Variants of a Nanobody Against an ACB Domain-Containing Protein

The target is an ACB domain-containing protein from Cuscuta sect. Cleistogrammica.

Target sequence: MGLKEEFEEHAAKAKLLPESTPNEDQLILYGLYKQATVGKVNTDRPGIFSMKERAKWDAWKAVEGKTKDEAMNDYITKVKALHETATSS

Starting nanobody, the first parent sequence, numbered straight along the chain: DVQLVESGGGLVNPGGSLRLSCAASGRPFSRRALGWFRQAPGKEREFVVAISPDDEIEDAVSLEGRFTISRDNAKNTVYLQINSLRPEDTAVYYCASNLYLGIRSSDPEDGKIYWGQGTLVTVSS

The two are predicted to dock like this:
Amino acid sequence: MGLKEEFEEHAAKAKLLPESTPNEDQLILYGLYKQATVGKVNTDRPGIFSMKERAKWDAWKAVEGKTKDEAMNDYITKVKALHETATSS
Amino acid sequence: DVQLVESGGGLVNPGGSLRLSCAASGRPFSRRALGWFRQAPGKEREFVVAISPDDEIEDAVSLEGRFTISRDNAKNTVYLQINSLRPEDTAVYYCASNLYLGIRSSDPEDGKIYWGQGTLVTVSS
């Protein structure tokens, strides 16, 4: 199983995380997913009145220094950790 | 369901100053992006200034810093100070609110923009 296949497997598993998963963690996953699939941010920062899109953009910007492969690995690691936390509670 | 009520509009002379107030009710005020928009007759509503929950301020560059936003969380109120008024500033001024609860929130108020009814500012020519 290659890195991209494992990444896609964990993207599917991320959809199964409970709604109680902290928003900060969900933003981290969003940013890593965008970095893994698109690369560094390529749009302007949304205005403060577009709060959700701005939070998503900031999460993506925060990981722009990672390669796509690094972002895939970090994403996989984060999804595994969040599922472990969800099953431990 | 948040309700926004503006006040403080009126007739002013060019070069004058005016302070608008917007009282908010509903969910906690401190979690909202709050802002002021305006609509001149026959024109589309335009952005003036906004303040984030973290007190970050964004203003429309074309207004040359003449519009200052502030808020008082204890009074659930946001203010707009307008200085050096010009006839082209004549408009209905709207207070607005945007609430963000989470990237995956199913709450119907998440991301919804709430508008006040507006207060008219007229700058005599």
């Amino acid at each position: 199983m290659g890195l991209k296949e494992e990444f896609e497997e964990h993207a599917a598993k991320a959809k199964l995380l409970p709604e109680s998963t902290p928003n900060e963690d969900q933003l981290i996953l969003y940013g890593l997913y965008k970095q893994a699939t698109v690369g560094k941010v390529n749009t302007d920062r949304p205005g403060i009145f577009s709060m959700k899109e701005r939070a998503k953009w900031d999460a993506w910007k925060a990981v722009e220094g990672k390669t796509k492969d690094e972002a895939m690995n970090d994403y996989i690691t984060k999804v595994k950790a969040l599922h472990e936390t969800a099953t431990s509670s | 369901d948040v309700q926004l009520v503006e006040s403080g509009g009126g007739l002013v002379n060019p070069g004058g100053s005016l302070r608008l107030s917007c009282a908010a009710s509903g969910r906690p005020f401190s979690r909202r992006a709050l802002g002021w928009f305006r609509q001149a007759p026959g024109k589309e509503r335009e952005f003036v200034v906004a303040i984030s929950p973290d007190d970050e301020i964004e203003d429309a560059v074309s207004l040359e810093g003449r519009f200052t936003i502030s808020r008082d969380n204890a009074k659930n109120t946001v203010y707009l100070q307008i200085n050096s008024l010009r006839p082209e500033d004549t408009a209905v001024y709207y207070c607005a609110s945007n609430l963000y609860l989470g990237i995956r929130s199913s709450d119907p108020e998440d991301g919804k923009i709430y508008w006040g009814q507006g207060t008219l500012v007229t700058v005599s020519s």

Every structure and every binding effect described here is computed; none has been measured.

The first variant carries two swaps in CDR3, I103L and S106T. In the parent sequence, I103 forms a backbone hydrogen bond to the target's N23 and lies against Q26, L27, Y30 and K56, while S106 only grazes E19. What does exchanging one branched hydrophobic side chain for another do, with a small change alongside?
Result: Predicted affinity is essentially unchanged, and the parent sequence stays. L103 keeps the N23 bond and the contacts with Q26, L27 and K56 but loses Y30. T106 has no lasting contact, while the binder's R104 gains a hydrogen bond to the backbone of P18 and touches E19. Leucine probably substitutes well because it is as greasy as isoleucine and of equal size.

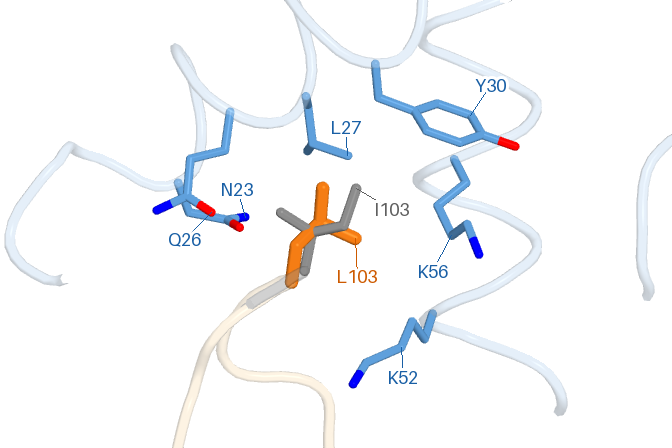
Close-up of I103L, with the old side chain gray, the new one orange and the target's N23, Q26, L27, Y30, K52 and K56 blue. The close-ups each come from a single predicted structure, whose polar contacts are dashed; the description keeps to bonds found in a majority of the models.

Next to that position, G102 in CDR3 has no side chain and makes only slight contact with the target's N23 and K52. What happens with G102H, which puts an aromatic, polar group there?
Result: The variant is predicted to rank level with the parent sequence, which is kept. H102 hydrogen-bonds to the backbone of T21 and rests on N23 and Q26. These added contacts bring no predicted gain, perhaps because a larger side chain costs the loop some of glycine's freedom.

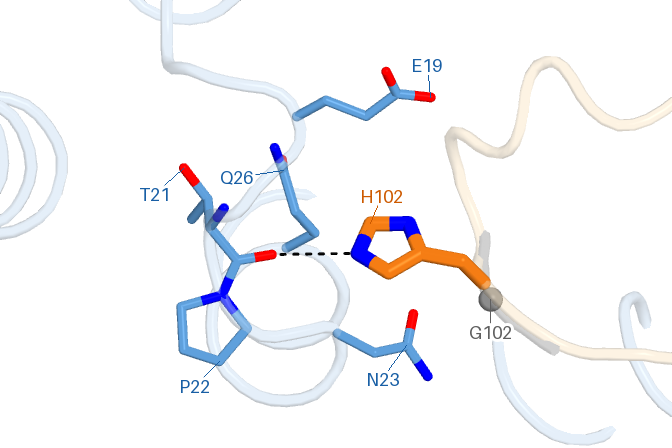
Close-up of G102H, with the target's E19, T21, P22, N23 and Q26.

Consider A33V in CDR1 together with I103T in CDR3. The parent's A33 sits against the target's F49 and M51, and I103 has the contacts already described. How does the pair fare?
Result: Predicted affinity falls, so neither swap is carried forward. V33 still meets F49 but not M51, and T103 has no lasting contact with the target. Threonine is smaller and more polar than isoleucine, which may explain the lost contacts at 103, though the pair cannot be separated.

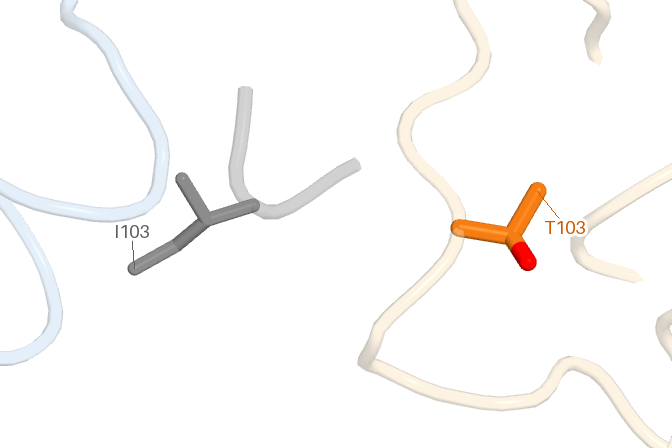
Close-up of I103T, the old binder laid onto the new pose, with no target residue close enough to be drawn.

R104, also in CDR3, lies along the target's Q26. What if its long, positively charged side chain becomes a hydrophobic one, through R104I alone?
Result: This variant is predicted to rank lower, and R104 remains. I104 still touches Q26, adds E19 and even gains a backbone hydrogen bond to Q26, so the contacts alone do not account for the drop. The loss of arginine's positive charge is a plausible reason.

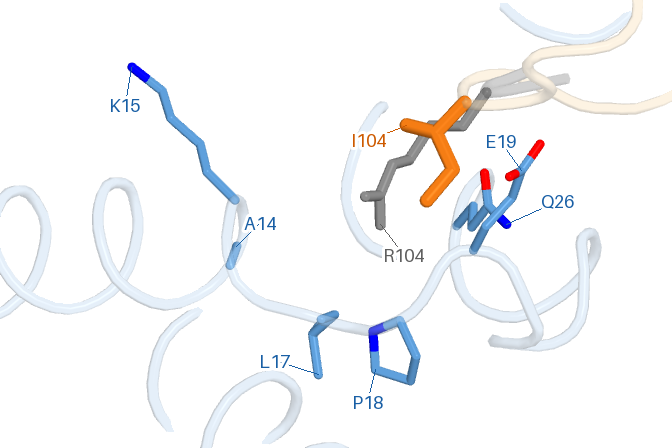
Close-up of R104I, with the target's A14, K15, L17, P18, E19 and Q26.

N98 in CDR3 hydrogen-bonds through its side chain to the backbone of the target's F49 and also lies against that residue. Can a longer, charged side chain do the same job in N98R?
Result: Predicted affinity decreases, and N98 is retained. R98 keeps both the hydrogen bond and the contact with F49. Around it, the binder's A33 gains I48, but I113 loses F49. Arginine's extra bulk may disturb the neighboring fit.

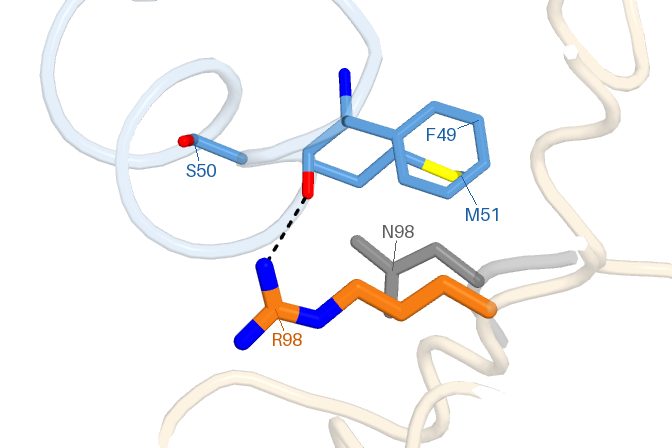
Close-up of N98R, with the target's F49, S50 and M51.

Now take I51R in CDR2 with R104Q in CDR3. I51 has only a light brush with the target's I48, and R104 rests on Q26. What does this pair do?
Result: The variant is predicted to rank below the parent sequence, which stands. R51 and Q104 reproduce the old contacts, while N98 shifts its hydrogen bond from the backbone of F49 to that of M51. Q104, like I104 before it, lacks arginine's charge, which may matter, but I51R could share the blame.

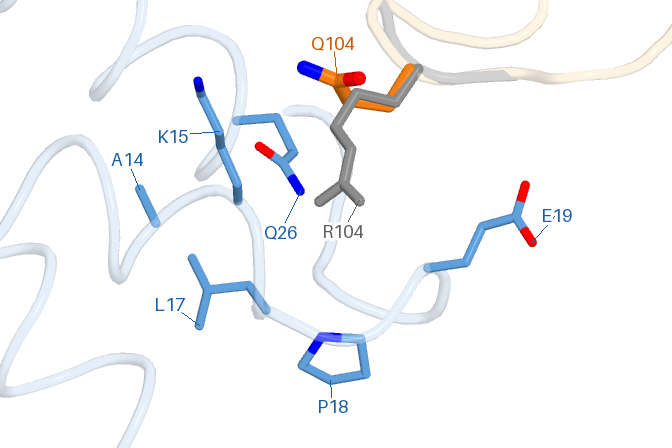
Close-up of R104Q, with the target's A14, K15, L17, P18, E19 and Q26.

Two CDR3 residues change in A96D and I103A. A96 sits against the target's F49, and I103 spans N23, Q26, L27, Y30 and K56. What follows from a negative charge at one site and a much shorter side chain at the other?
Result: Predicted affinity falls sharply, and both old residues stay. The model finds no dependable placement for this variant, so its contacts cannot be read. Alanine offers far less hydrophobic surface than isoleucine, a likely handicap, though the effect of A96D cannot be told apart from it.

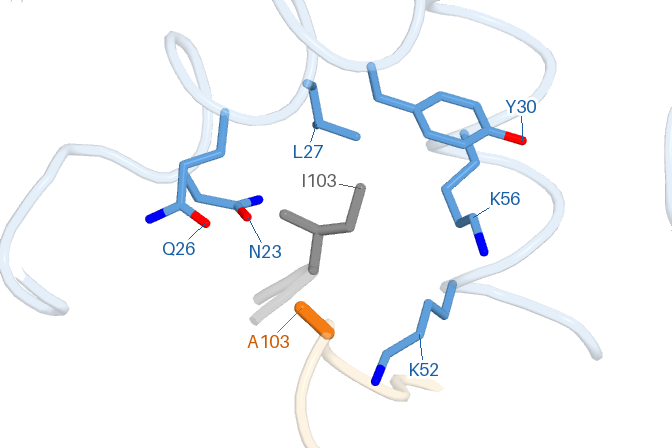
Close-up of I103A, the variant laid onto the parent's pose, with the target's N23, Q26, L27, Y30, K52 and K56.

Y100 in CDR3 hydrogen-bonds to the target's N23 and lies over M51, K52 and A55. How does Y100R, which trades the aromatic ring for a positive charge, compare?
Result: It is predicted to rank far lower, and Y100 is kept. No trustworthy pose emerges, so there are no new contacts to compare. A likely reason is that arginine lacks the ring and brings its charge close to the positively charged K52.

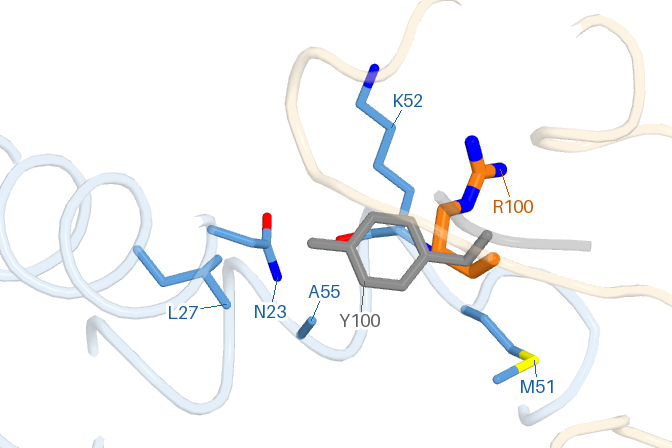
Close-up of Y100R, with the target's N23, L27, M51, K52 and A55.

G35Y in CDR1 and S97I in CDR3 both add bulk where the parent's small residues just reach the target's F49. Is there room for them?
Result: Predicted affinity drops by a wide margin, and the parent sequence is unchanged. The binding pose can no longer be placed with any assurance. Crowding by the larger side chains is a reasonable inference, with no way to say which swap weighs more.

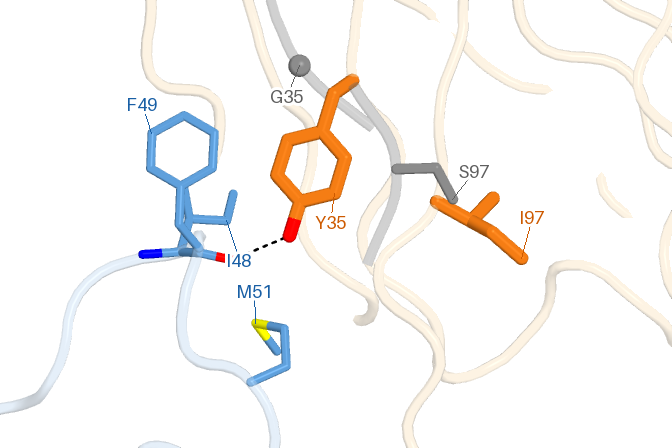
Close-up of G35Y and S97I, with the target's I48, F49 and M51.

In S97E with D110L, one CDR3 position gains a negative charge and another loses one. S97 lightly meets the target's F49, while D110 forms a salt bridge with K52. What is the net effect?
Result: The variant is predicted to rank far below the parent sequence, so both swaps are dropped. Its pose is too uncertain to yield contacts. Leucine cannot form a salt bridge with K52, which may be part of the cause, but S97E changes at the same time.

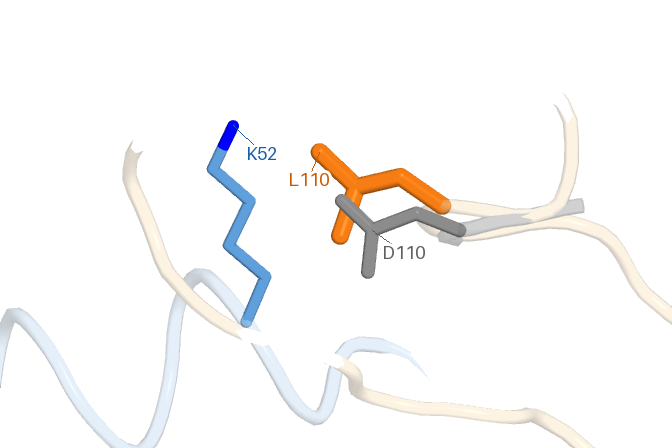
Close-up of D110L, with the target's K52.

D110H changes that aspartate alone, replacing the partner of the target's K52 with a polar ring. Is polarity enough at this position?
Result: Predicted affinity falls steeply, and D110 stays. Again the model gives no reliable pose. Histidine lacks aspartate's negative charge, which probably leaves K52 without its partner.

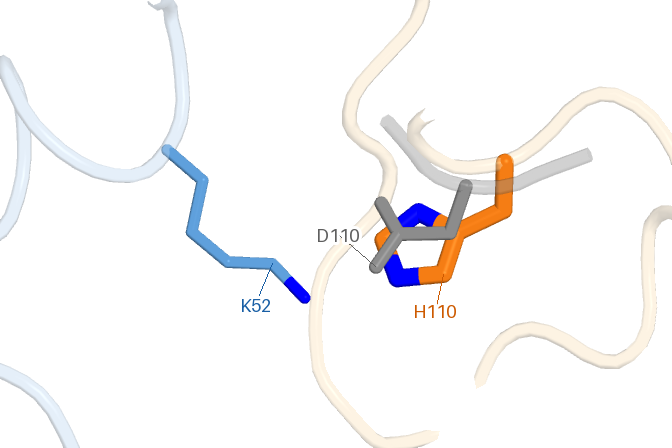
Close-up of D110H, the variant laid onto the parent's pose, with the target's K52.

S97M and I103H come together in CDR3. S97 has its slight contact with the target's F49, and I103 its hydrophobic contacts and backbone bond to N23. Can histidine stand in for isoleucine here?
Result: Predicted affinity decreases, and the parent sequence is kept. H103 holds every contact I103 had and adds a backbone hydrogen bond to K52; M97 still only skims F49. Elsewhere A33 gains I48, and N98 moves its hydrogen bond from the backbone of F49 to that of M51. Histidine's greater polarity may suit this site less, but S97M is not excluded as a cause.

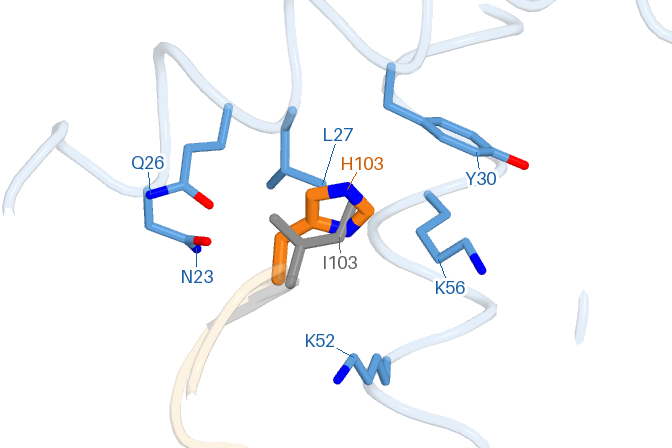
Close-up of I103H, with the target's N23, Q26, L27, Y30, K52 and K56.

D110K reverses the charge of the residue that pairs with the target's K52. What does that do?
Result: It is predicted to rank much lower, and D110 remains. No pose can be relied on. Two positive charges facing each other would be expected to repel.

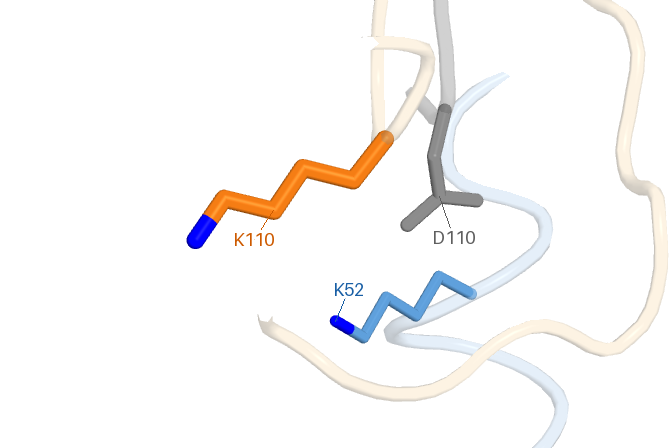
Close-up of D110K, with the target's K52.

Y100F and I103L now appear together. Y100F removes the hydroxyl that accompanies the ring, and with it the means of hydrogen-bonding to the target's N23; Y100 also covers M51, K52 and A55. I103 has the contacts given earlier. Which way does the balance tip?
Result: Predicted affinity rises, and the parent sequence now carries Y100F and I103L. F100 keeps M51, K52 and A55. L103 keeps its backbone bond to N23 and touches Q26, L27, K52 and K56, while the salt bridge between D110 and K52 is no longer seen. Phenylalanine may suit this mostly hydrophobic contact better, but the gain belongs to the pair.

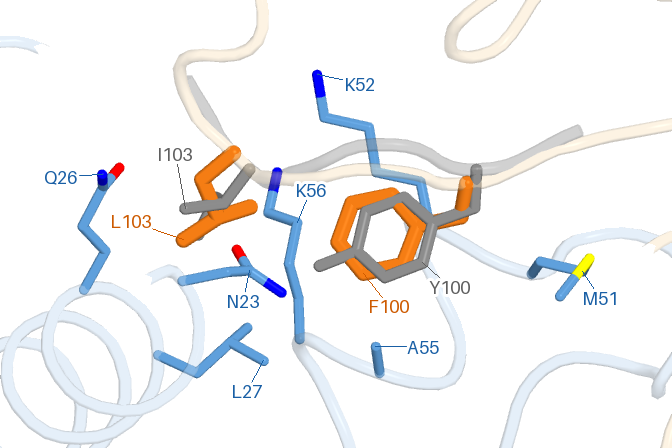
Close-up of I103L and Y100F, with the target's N23, Q26, L27, M51, K52, A55 and K56.

On this new parent sequence, I57T in CDR2 is joined by S106T in CDR3. I57 makes marginal contact with the target's I48, and S106 has no lasting contact. Do swaps at such quiet positions register?
Result: The variant is predicted to rank higher, so I57T and S106T are carried forward. T57 touches I48 as lightly as before, and T106 just reaches E19. The contacts do not explain the gain, nor show which swap supplies it.

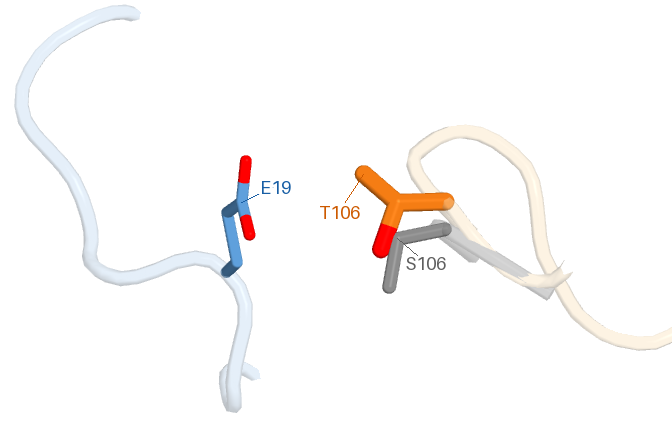
Close-up of S106T, with the target's E19.

P28 lies in CDR1, out of lasting contact with the target. What changes with P28L?
Result: Predicted affinity increases, and P28L joins the parent sequence. L28 does not settle against the target either, so the interface offers no explanation; an indirect effect within the nanobody is possible.

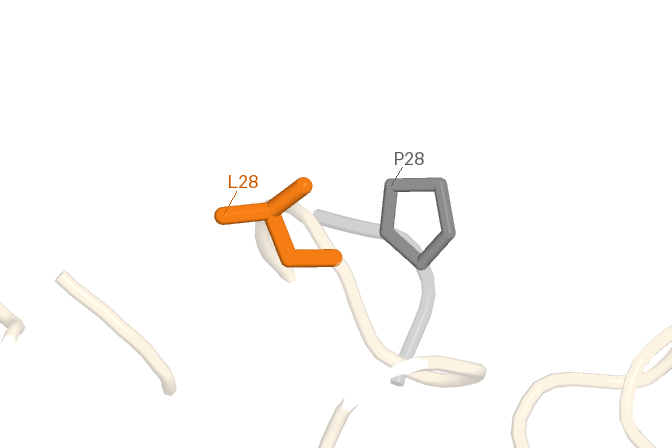
Close-up of P28L, the old binder laid onto the new pose, with no target residue close enough to be drawn.

L34E in CDR1 and A96P in CDR3 both fall near the target's F49, which L34 meets lightly and A96 more fully. How does this region take a charge and a proline?
Result: Predicted affinity falls heavily, and both swaps are rejected. E34 and P96 keep the contacts of the residues they replace, so the contact pattern does not reveal the cause. A negative charge in hydrophobic surroundings is one suspect, though A96P may be as much to blame.

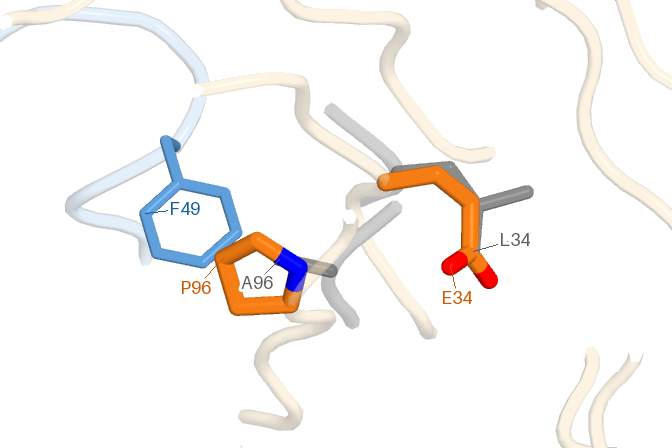
Close-up of A96P and L34E, with the target's F49.

S52T in CDR2 accompanies R104V in CDR3. S52 lightly touches the target's I48. R104 now hydrogen-bonds through its side chain to the backbone of L17 and rests on Q26. What does the pair bring?
Result: The variant is predicted to rank far lower, leaving the parent sequence as it was. T52 sits more firmly on I48, V104 stays on Q26 with a backbone hydrogen bond to it, and L103 gains Y30; but P53 loses M51, and the bond to L17 is gone. Valine has neither arginine's charge nor its hydrogen-bonding side chain, a probable weakness, though S52T is not cleared.

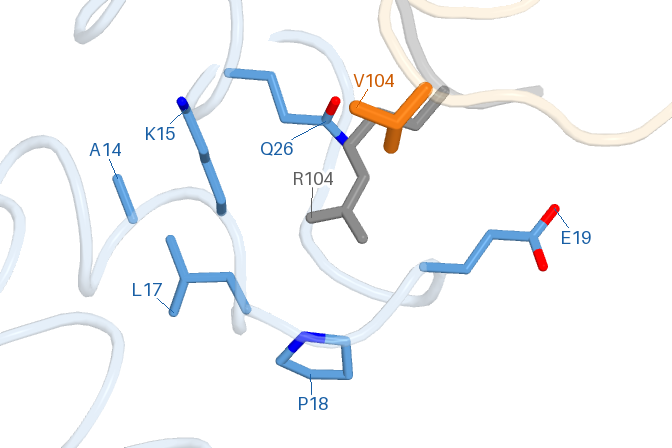
Close-up of R104V, with the target's A14, K15, L17, P18, E19 and Q26.

L103I restores the starting residue at 103, while R104I again removes the arginine. L103 has its backbone bond to N23 and contacts with Q26, L27, K52 and K56; R104 has its bond to L17 and its contact with Q26. How do they fare together?
Result: Predicted affinity falls, and neither swap is kept. I103 bonds through its backbone to N23 and K52 but touches only Q26 and L27, and I104 keeps Q26 alone. Losing arginine's charge and hydrogen bond fits the lower ranking that R104I also showed by itself, though L103I may contribute.

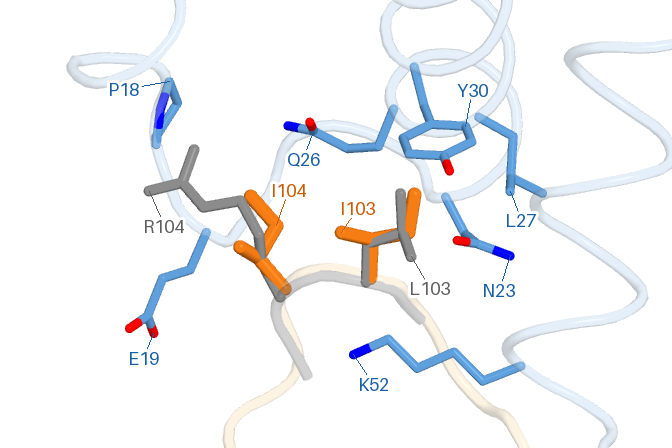
Close-up of L103I and R104I, with the target's P18, E19, N23, Q26, L27, Y30 and K52.

The best design overall is therefore the parent sequence holding P28L, I57T, Y100F, I103L and S106T, with a predicted affinity far above that of the starting nanobody.

Final sequence: DVQLVESGGGLVNPGGSLRLSCAASGRLFSRRALGWFRQAPGKEREFVVAISPDDETEDAVSLEGRFTISRDNAKNTVYLQINSLRPEDTAVYYCASNLFLGLRSTDPEDGKIYWGQGTLVTVSS

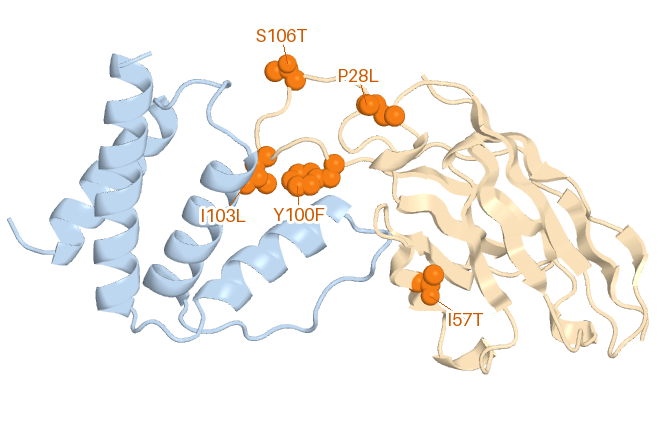
The whole final complex, target pale blue and binder pale orange, with the side chains that differ from the start as orange spheres.

What does this target want from a binder? The predictions favor a CDR3 that carries much of the interface. Position 100 calls for an aromatic side chain over M51, K52 and A55: phenylalanine appears in the best design, although it arrived with I103L, and arginine does badly. Position 103 favors leucine or isoleucine against Q26 and L27; threonine, alanine and histidine all accompany lower rankings, each beside a second swap. Position 104 favors arginine, since isoleucine ranks lower even alone, and glutamine and valine do so in pairs. Position 110 favors aspartate near K52: histidine and lysine each cost a great deal alone, even though the best design keeps D110 without a clear salt bridge.

Around the target's I48, F49 and M51, the modelled interface uses small or hydrophobic binder residues such as A33, F37, A50, P53, A96 and I113, with N98 bonding to the backbone of F49. Arginine at 98 is disfavored. Added charge or bulk at 34, 35, 96 and 97 is best treated with caution, because those swaps were only seen in pairs. E56, paired with the target's R54, and E58, bonded to the backbone of I48, were never varied, so their importance is inferred from contacts alone. Finally, P28L, and I57T with S106T, show that predicted gains can come from positions with little or no contact, for reasons the interface does not reveal.